# Tuning a minibinder against a G-D-S-L lipolytic protein

Our target is a G-D-S-L family lipolytic protein from Desulfovibrionaceae.

Target sequence: MGKITLAAFGDSLTEGYGLPAYSSFPAQLERKLLEEGYHIEIINFGISGDTSADGLIRLVDVIESKPDAVYVEFGANDCFQLMDPEQIKINITSMVESFQEAGIPVILLGFKPMNFTPQSYASAFNAIFQTVSKECSIPFYPNITDGTGENPEYYQPDGVHPNTEGVAIMVDKILPAMKNFLDNI

Starting binder: MSFEEAKKLARKSFKELASLLRKFNDEQAKKALSLLELSIKEAEEENSKSAYEEMIRLLIIQLYYLERAYKDNPEKLKETQELLKKVEEEFSS

Backbone model:
Amino acid sequence: MGKITLAAFGDSLTEGYGLPAYSSFPAQLERKLLEEGYHIEIINFGISGDTSADGLIRLVDVIESKPDAVYVEFGANDCFQLMDPEQIKINITSMVESFQEAGIPVILLGFKPMNFTPQSYASAFNAIFQTVSKECSIPFYPNITDGTGENPEYYQPDGVHPNTEGVAIMVDKILPAMKNFLDNI
Amino acid sequence: MSFEEAKKLARKSFKELASLLRKFNDEQAKKALSLLELSIKEAEEENSKSAYEEMIRLLIIQLYYLERAYKDNPEKLKETQELLKKVEEEFSS
Repeated sequence: MGKITLAAFGDSLTEGYGLPAYSSFPAQLERKLLEEGYHIEIINFGISGDTSADGLIRLVDVIESKPDAVYVEFGANDCFQLMDPEQIKINITSMVESFQEAGIPVILLGFKPMNFTPQSYASAFNAIFQTVSKECSIPFYPNITDGTGENPEYYQPDGVHPNTEGVAIMVDKILPAMKNFLDNI
Repeated sequence: MSFEEAKKLARKSFKELASLLRKFNDEQAKKALSLLELSIKEAEEENSKSAYEEMIRLLIIQLYYLERAYKDNPEKLKETQELLKKVEEEFSS
């Protein structure tokens, strides 16, 4: 079996803001998958602060790297700025369809709004990821930060970005879905 | 941190950031101020430790966006970074 390349395409939660590179979500996920017997390399395409619109601008760089699969992880920065959920959905859909047209399987990693988010906005935002998953026929994971429970022990001093231990929890929670995705690409 | 500490920090940090944003008065500053004014109102209505802690997190997030927006404006960047450092230090203490 040849090595699988997975493109990790997203924002600060992918890039690993404030962390050593080996502690980032893609780096920790890669090590866990290697321990589970996968032949995999994960290429980090995370850029801190990026919105879904920013991702669209640089989408071609990811396609041109010719990965065997991609995860798409945007929305946190859109949400924090209360960007129009319909536009966010359009942007993410465009990214997913572009990868699919290039023959690159996609899994979508969602983001659950923080509690300061107005409830009506949060409801519309939360619907985006499942809707894109259904419309594009791709798997999705509802919340990349699942398992951290907004527990201060799992966050950097800013209370916003996960620390190394928080990322480890995130990886443990997503690992079954990621394995299922990789087994079916 | 205690409820009283979170409430005091959220209120103090909001006042300081709002003052800075009114001084800057560019489009990025106006957008941030509108969001923060809504959010502090909601935190005051709930009046709980968690609501004030969430307000502080939102303040920090807006400061990160201002830092990114002002990367080529040394004066605005400096003031933004000074307030960000102050809020982060008090929130983590």

Every structure and binding outcome here is a prediction, untested by experiment.

## Round 1: L35I

We begin on binder helix 2 with L35I, replacing a leucine that rests against target L82. The result is a large predicted gain, and our new baseline. Isoleucine reaches target Q81 as well as L82. Elsewhere, binder Q62 gains a hydrogen bond to the target's F80 backbone, while binder E54 leaves target N115 and F116. Branching nearer the backbone may seat the helices better.

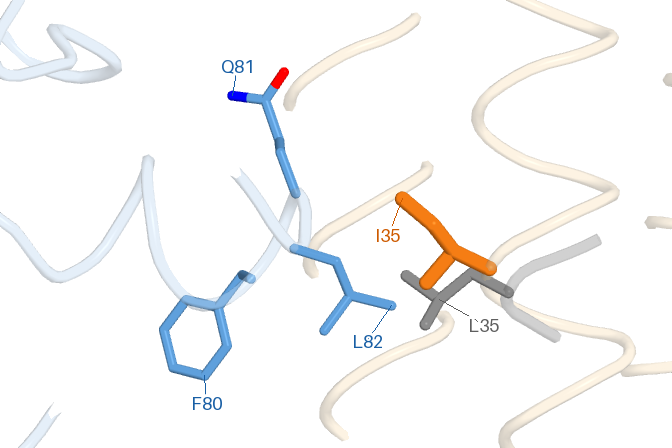
L35I beside target F80, Q81 and L82, with the old side chain gray, the new one orange and target residues blue. Throughout, dashed lines are the polar contacts of just the one model drawn; the text goes by what most predictions agree on, which may be fewer bonds.

## Round 2: E42I, I61M

E42I replaces a helix 2 glutamate touching target T117 and P118; I61M replaces a helix 3 isoleucine against target F80 and V160. Predicted affinity is higher, so both carry forward. I42 touches T117, and M61 keeps its predecessor's partners. These contacts don't explain the gain, and we can't credit either substitution alone.

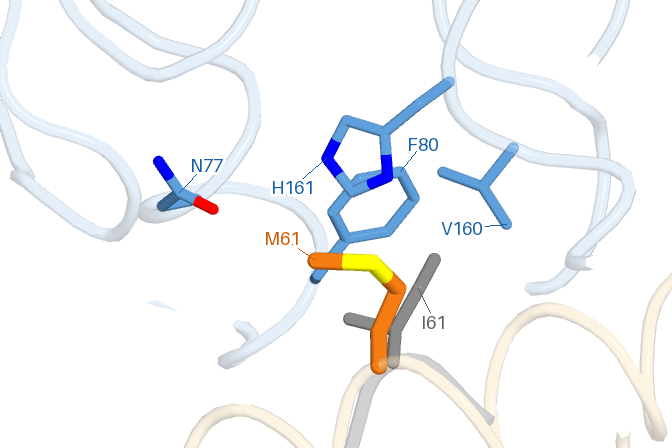
I61M among target N77, F80, V160 and H161.

## Round 3: L38E

Now L38E puts a charge on helix 2, where leucine meets target P118. This is predicted to be neutral, and the baseline stands. Glutamate still meets the proline, perhaps through its carbon stem.

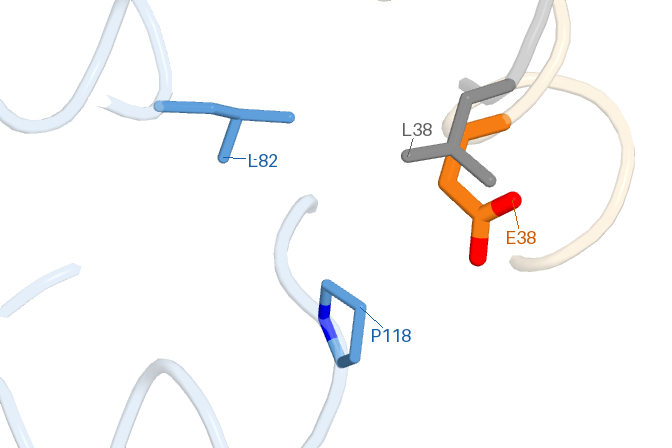
L38E near target L82 and P118.

## Round 4: K31R, I42V, I60T

K31R changes a helix 2 lysine hydrogen-bonded to target Q81, while I42V and I60T shorten side chains touching target T117 and D158, respectively. Predicted affinity hardly moves, so we keep none. R31 loses steady contact, V42 adds target P118, and T60 shifts to target V160. New hydrogen bonds from binder S39 and S50 may offset the losses.

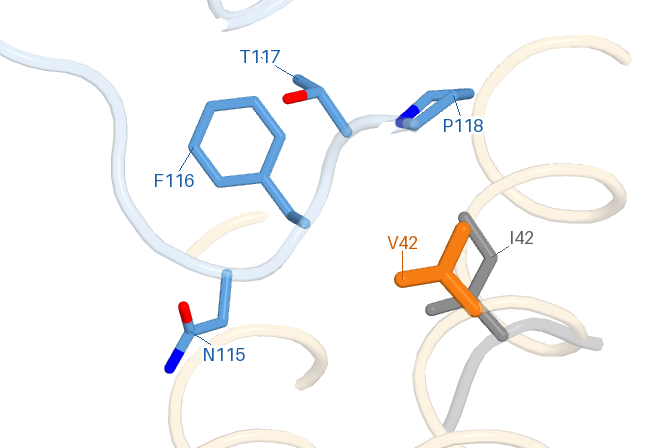
I42V beside target N115, F116, T117 and P118.

## Round 5: E88I

On helix 4, E88I replaces a glutamate lying against another acid, target D158. The predicted effect is positive, and I88 joins the baseline. It nestles against target P157 and D158, probably trading charge repulsion for nonpolar contact. Hydrogen bonds shift too: binder Q62 takes over from binder K31 at target Q81, and binder Y65 releases target N77.

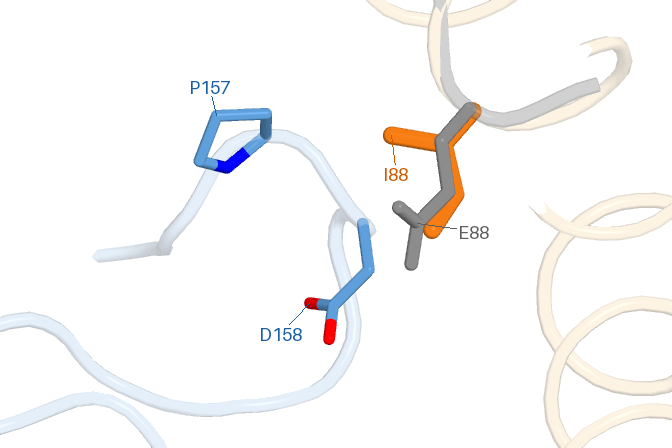
E88I next to target P157 and D158.

## Round 6: K31R, L58F, R68A

Here we combine K31R, beside target Q81, with L58F, against target F80 and F116, and R68A. On helix 3, R68 forms salt bridges with target D50 and D54 and hydrogen bonds with the target backbone at S48 and G49.

We get a predicted loss and keep the baseline. R31 bonds to the Q81 backbone and F58 retains F80, but A68 makes no lasting contact. Losing arginine's polar network is the likeliest cause, though this round doesn't isolate it.

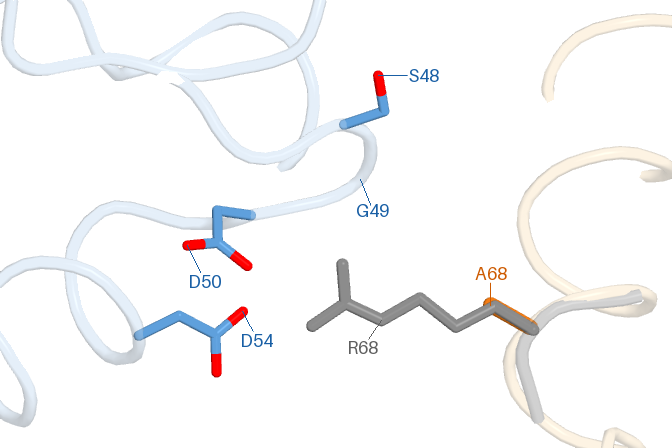
R68A facing target S48, G49, D50 and D54.

## Round 7: I60R

What about I60R, a positive charge where a helix 3 isoleucine touches target D158? It is predicted to be strongly deleterious, and we drop it. Arginine still touches D158 but bonds to its backbone, with no salt bridge. Binder F91 and S92 lose target D158 and P157, suggesting that the long side chain crowds helix 4 off this loop.

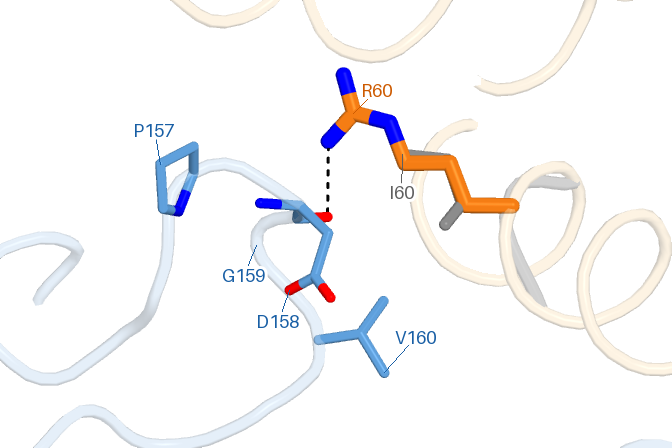
I60R along target P157, D158, G159 and V160.

## Round 8: E54R, R57G, R68V

On helix 3, E54R reverses a charge touching target M114 and N115, near target E150. R57G removes a side chain that contacts target G159 and V160, and R68V replaces the partner of target D50 and D54.

By the model, this variant is less likely to bind, so the baseline stays. R54 gains a salt bridge with E150, but G57 only grazes the target and V68 has no stable contact. Those losses presumably outweigh the new bridge.

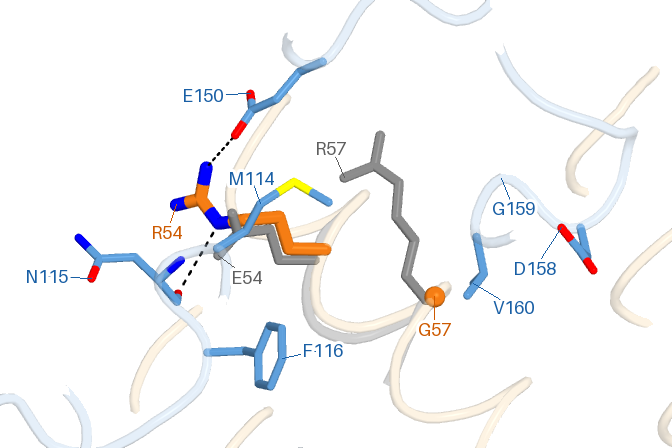
E54R and R57G with target residues including M114, N115, E150, G159 and V160.

## Round 9: S39A, I42E, L77R

S39A changes a serine brushing target F116, I42E restores glutamate where isoleucine meets target T117 and P118, and L77R changes a helix 4 residue outside the interface. The combination is predicted to be neutral and isn't kept. E42 only skims F116, while A39 and R77 have no steady partners. Position 42 seems fairly tolerant.

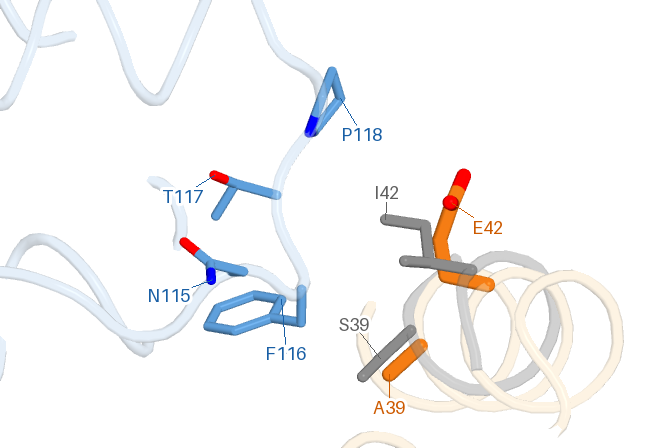
I42E and S39A near target N115, F116, T117 and P118.

## Round 10: Q62H, S92Y

Q62H replaces the helix 3 glutamine hydrogen-bonded to target Q81 and the F80 backbone; S92Y enlarges a helix 4 serine touching target P157. Predicted affinity is much lower, so neither stays. Y92 bonds to the target backbone at Q156 and G159, but H62 loses both of glutamine's bonds. Either that loss or tyrosine's bulk could be responsible.

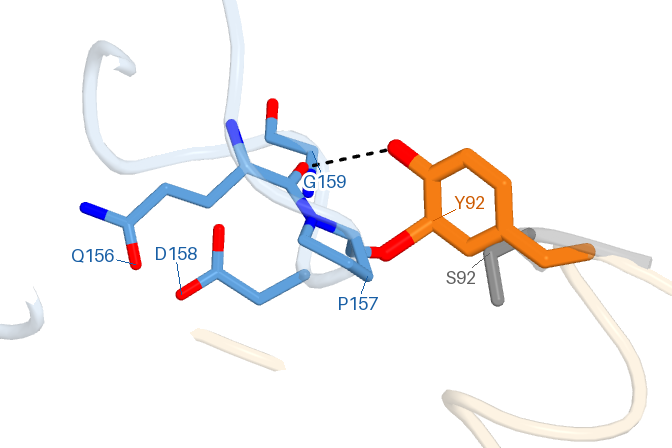
S92Y beside target Q156, P157, D158 and G159.

## Round 11: L58F

Now take L58F alone, on helix 3 against target F80 and F116. We see no clear predicted gain or loss, and leucine remains. Phenylalanine touches the same aromatic pair, so either hydrophobic side chain apparently serves. This strengthens our suspicion of R68A in round 6.

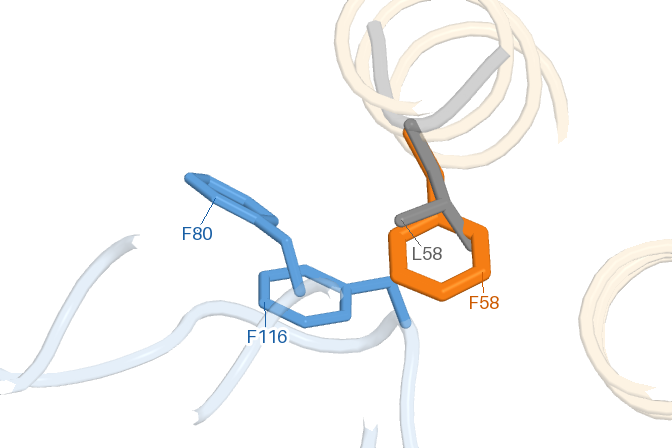
L58F with target F80 and F116.

## Round 12: K31T

K31T shortens the lysine lying along target Q81. The predicted effect is negligible, leaving the baseline unchanged. Threonine scarcely reaches Q81, which suggests this contact contributes little.

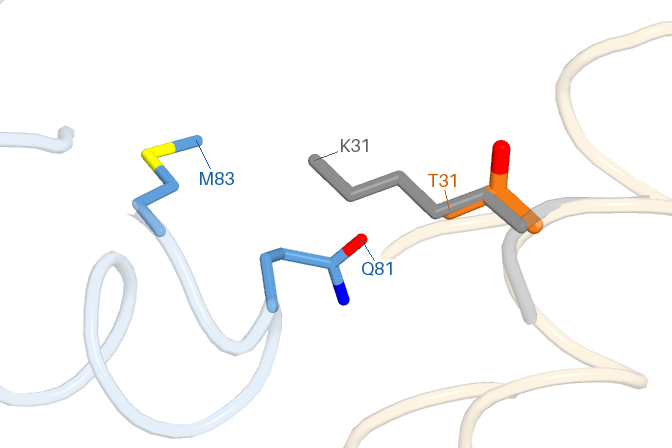
K31T near target Q81 and M83.

## Round 13: R57L

R57L replaces an arginine that leans on target G159 and V160 and hydrogen-bonds to the G159 backbone. By the model, binding is about as likely, and we retain arginine. Leucine loses the bond but keeps both neighbors and adds target M114, so nonpolar contact may compensate.

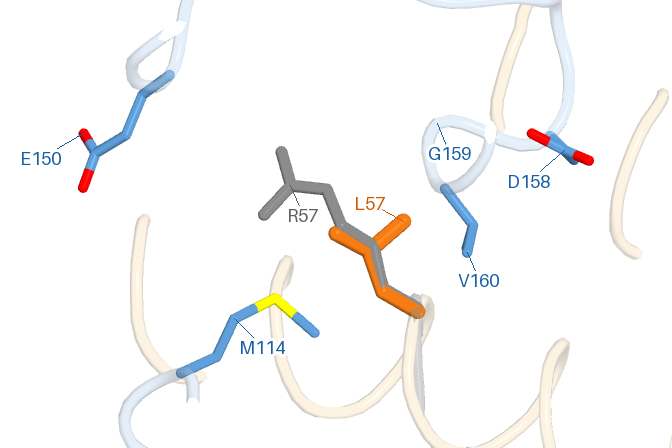
R57L among target M114, E150, D158, G159 and V160.

## Round 14: E54N, M61I, Y65I

E54N removes the charge near target E150, from a residue touching target M114 and N115. M61I restores isoleucine against target F80 and V160, and Y65I replaces a helix 3 tyrosine against target Q81.

Together they are predicted to be beneficial, and all enter the baseline. N54 keeps M114, and both isoleucines keep their predecessors' partners. Relief of repulsion with E150 is plausible, but we can't separate it from the changes in shape.

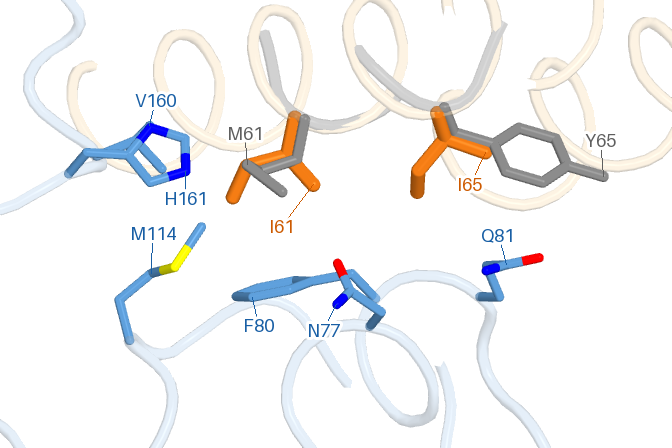
M61I and Y65I with target residues including F80, Q81 and V160.

## Round 15: S50P

S50P places proline early in helix 3, where serine just brushes target E150. Predicted affinity is essentially unchanged, so serine stays. Proline makes the same faint contact, and is probably tolerated because a helix's first turn needs no backbone NH for helical bonding.

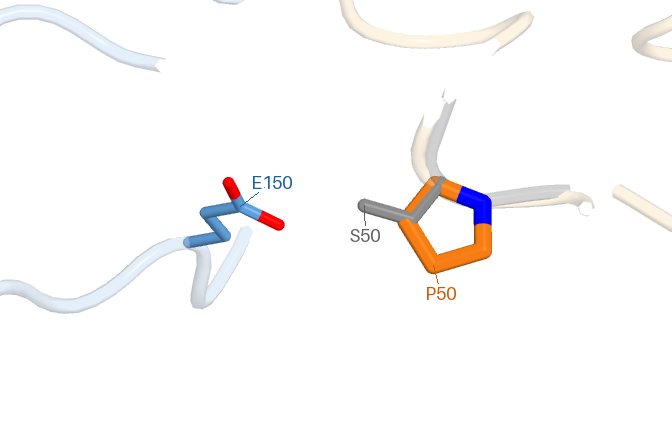
S50P near target E150.

## Round 16: S39A, A43V

On helix 2, S39A changes the serine grazing target F116, and A43V enlarges an alanine with no regular target partner. The pair is predicted to be neutral, and the baseline holds. Both positions remain peripheral, which may explain it; a new hydrogen bond from binder N54 to target E150 brings no evident benefit.

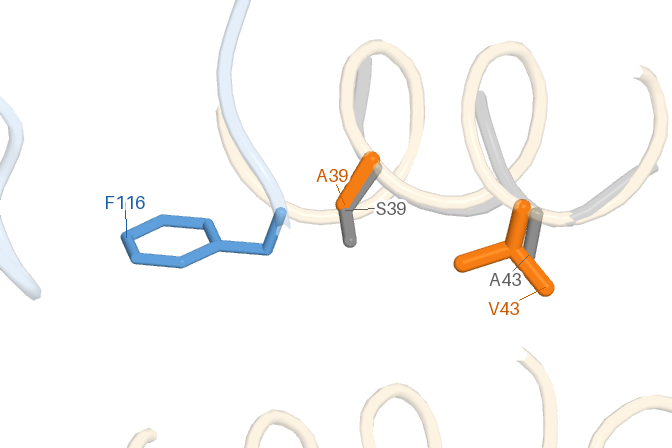
S39A and A43V near target F116.

## What this target wants

Our best design comes from round 14. It carries L35I, E42I, E54N, Y65I and E88I, with a confidently modelled interface and a large predicted gain over the start.

Final binder: MSFEEAKKLARKSFKELASLLRKFNDEQAKKALSILELSIKIAEEENSKSAYENMIRLLIIQLYILERAYKDNPEKLKETQELLKKVIEEFSS

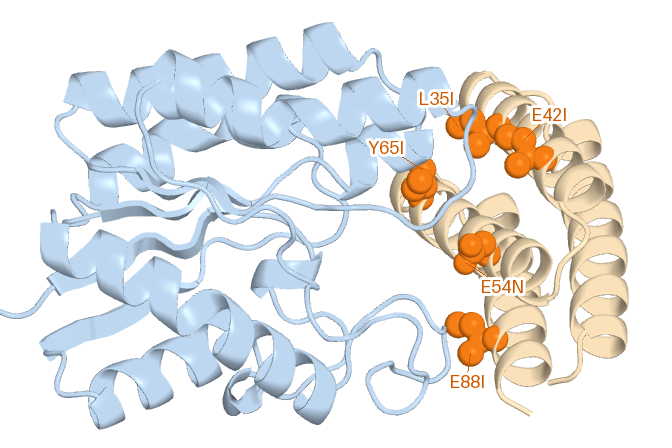
The final complex, target pale blue and binder pale orange, with side chains that differ from the start as orange spheres.

The predictions favor a nonpolar center on the binder: I35 against target Q81 and L82, our clearest single gain, leucine or phenylalanine at 58 against target F116, and isoleucine or methionine at 61 against target F80 and V160.

Around it, they favor keeping binder R68 for target D50 and D54, and binder Q62 for the target's F80 backbone, though both inferences rest on combined substitutions. Binder Y64 hydrogen-bonds to target D158 but is never varied.

Near the target's D158 and E150, they favor uncharged residues over acids: isoleucine at binder position 88 and, less certainly, asparagine at 54. Binder positions 31, 38 and 50 look permissive, and 57 accepts leucine. Finally, they argue against arginine at 60 and against pairing Q62H with S92Y: both add hydrogen bonds, yet both disturb existing contacts and sharply lower predicted affinity.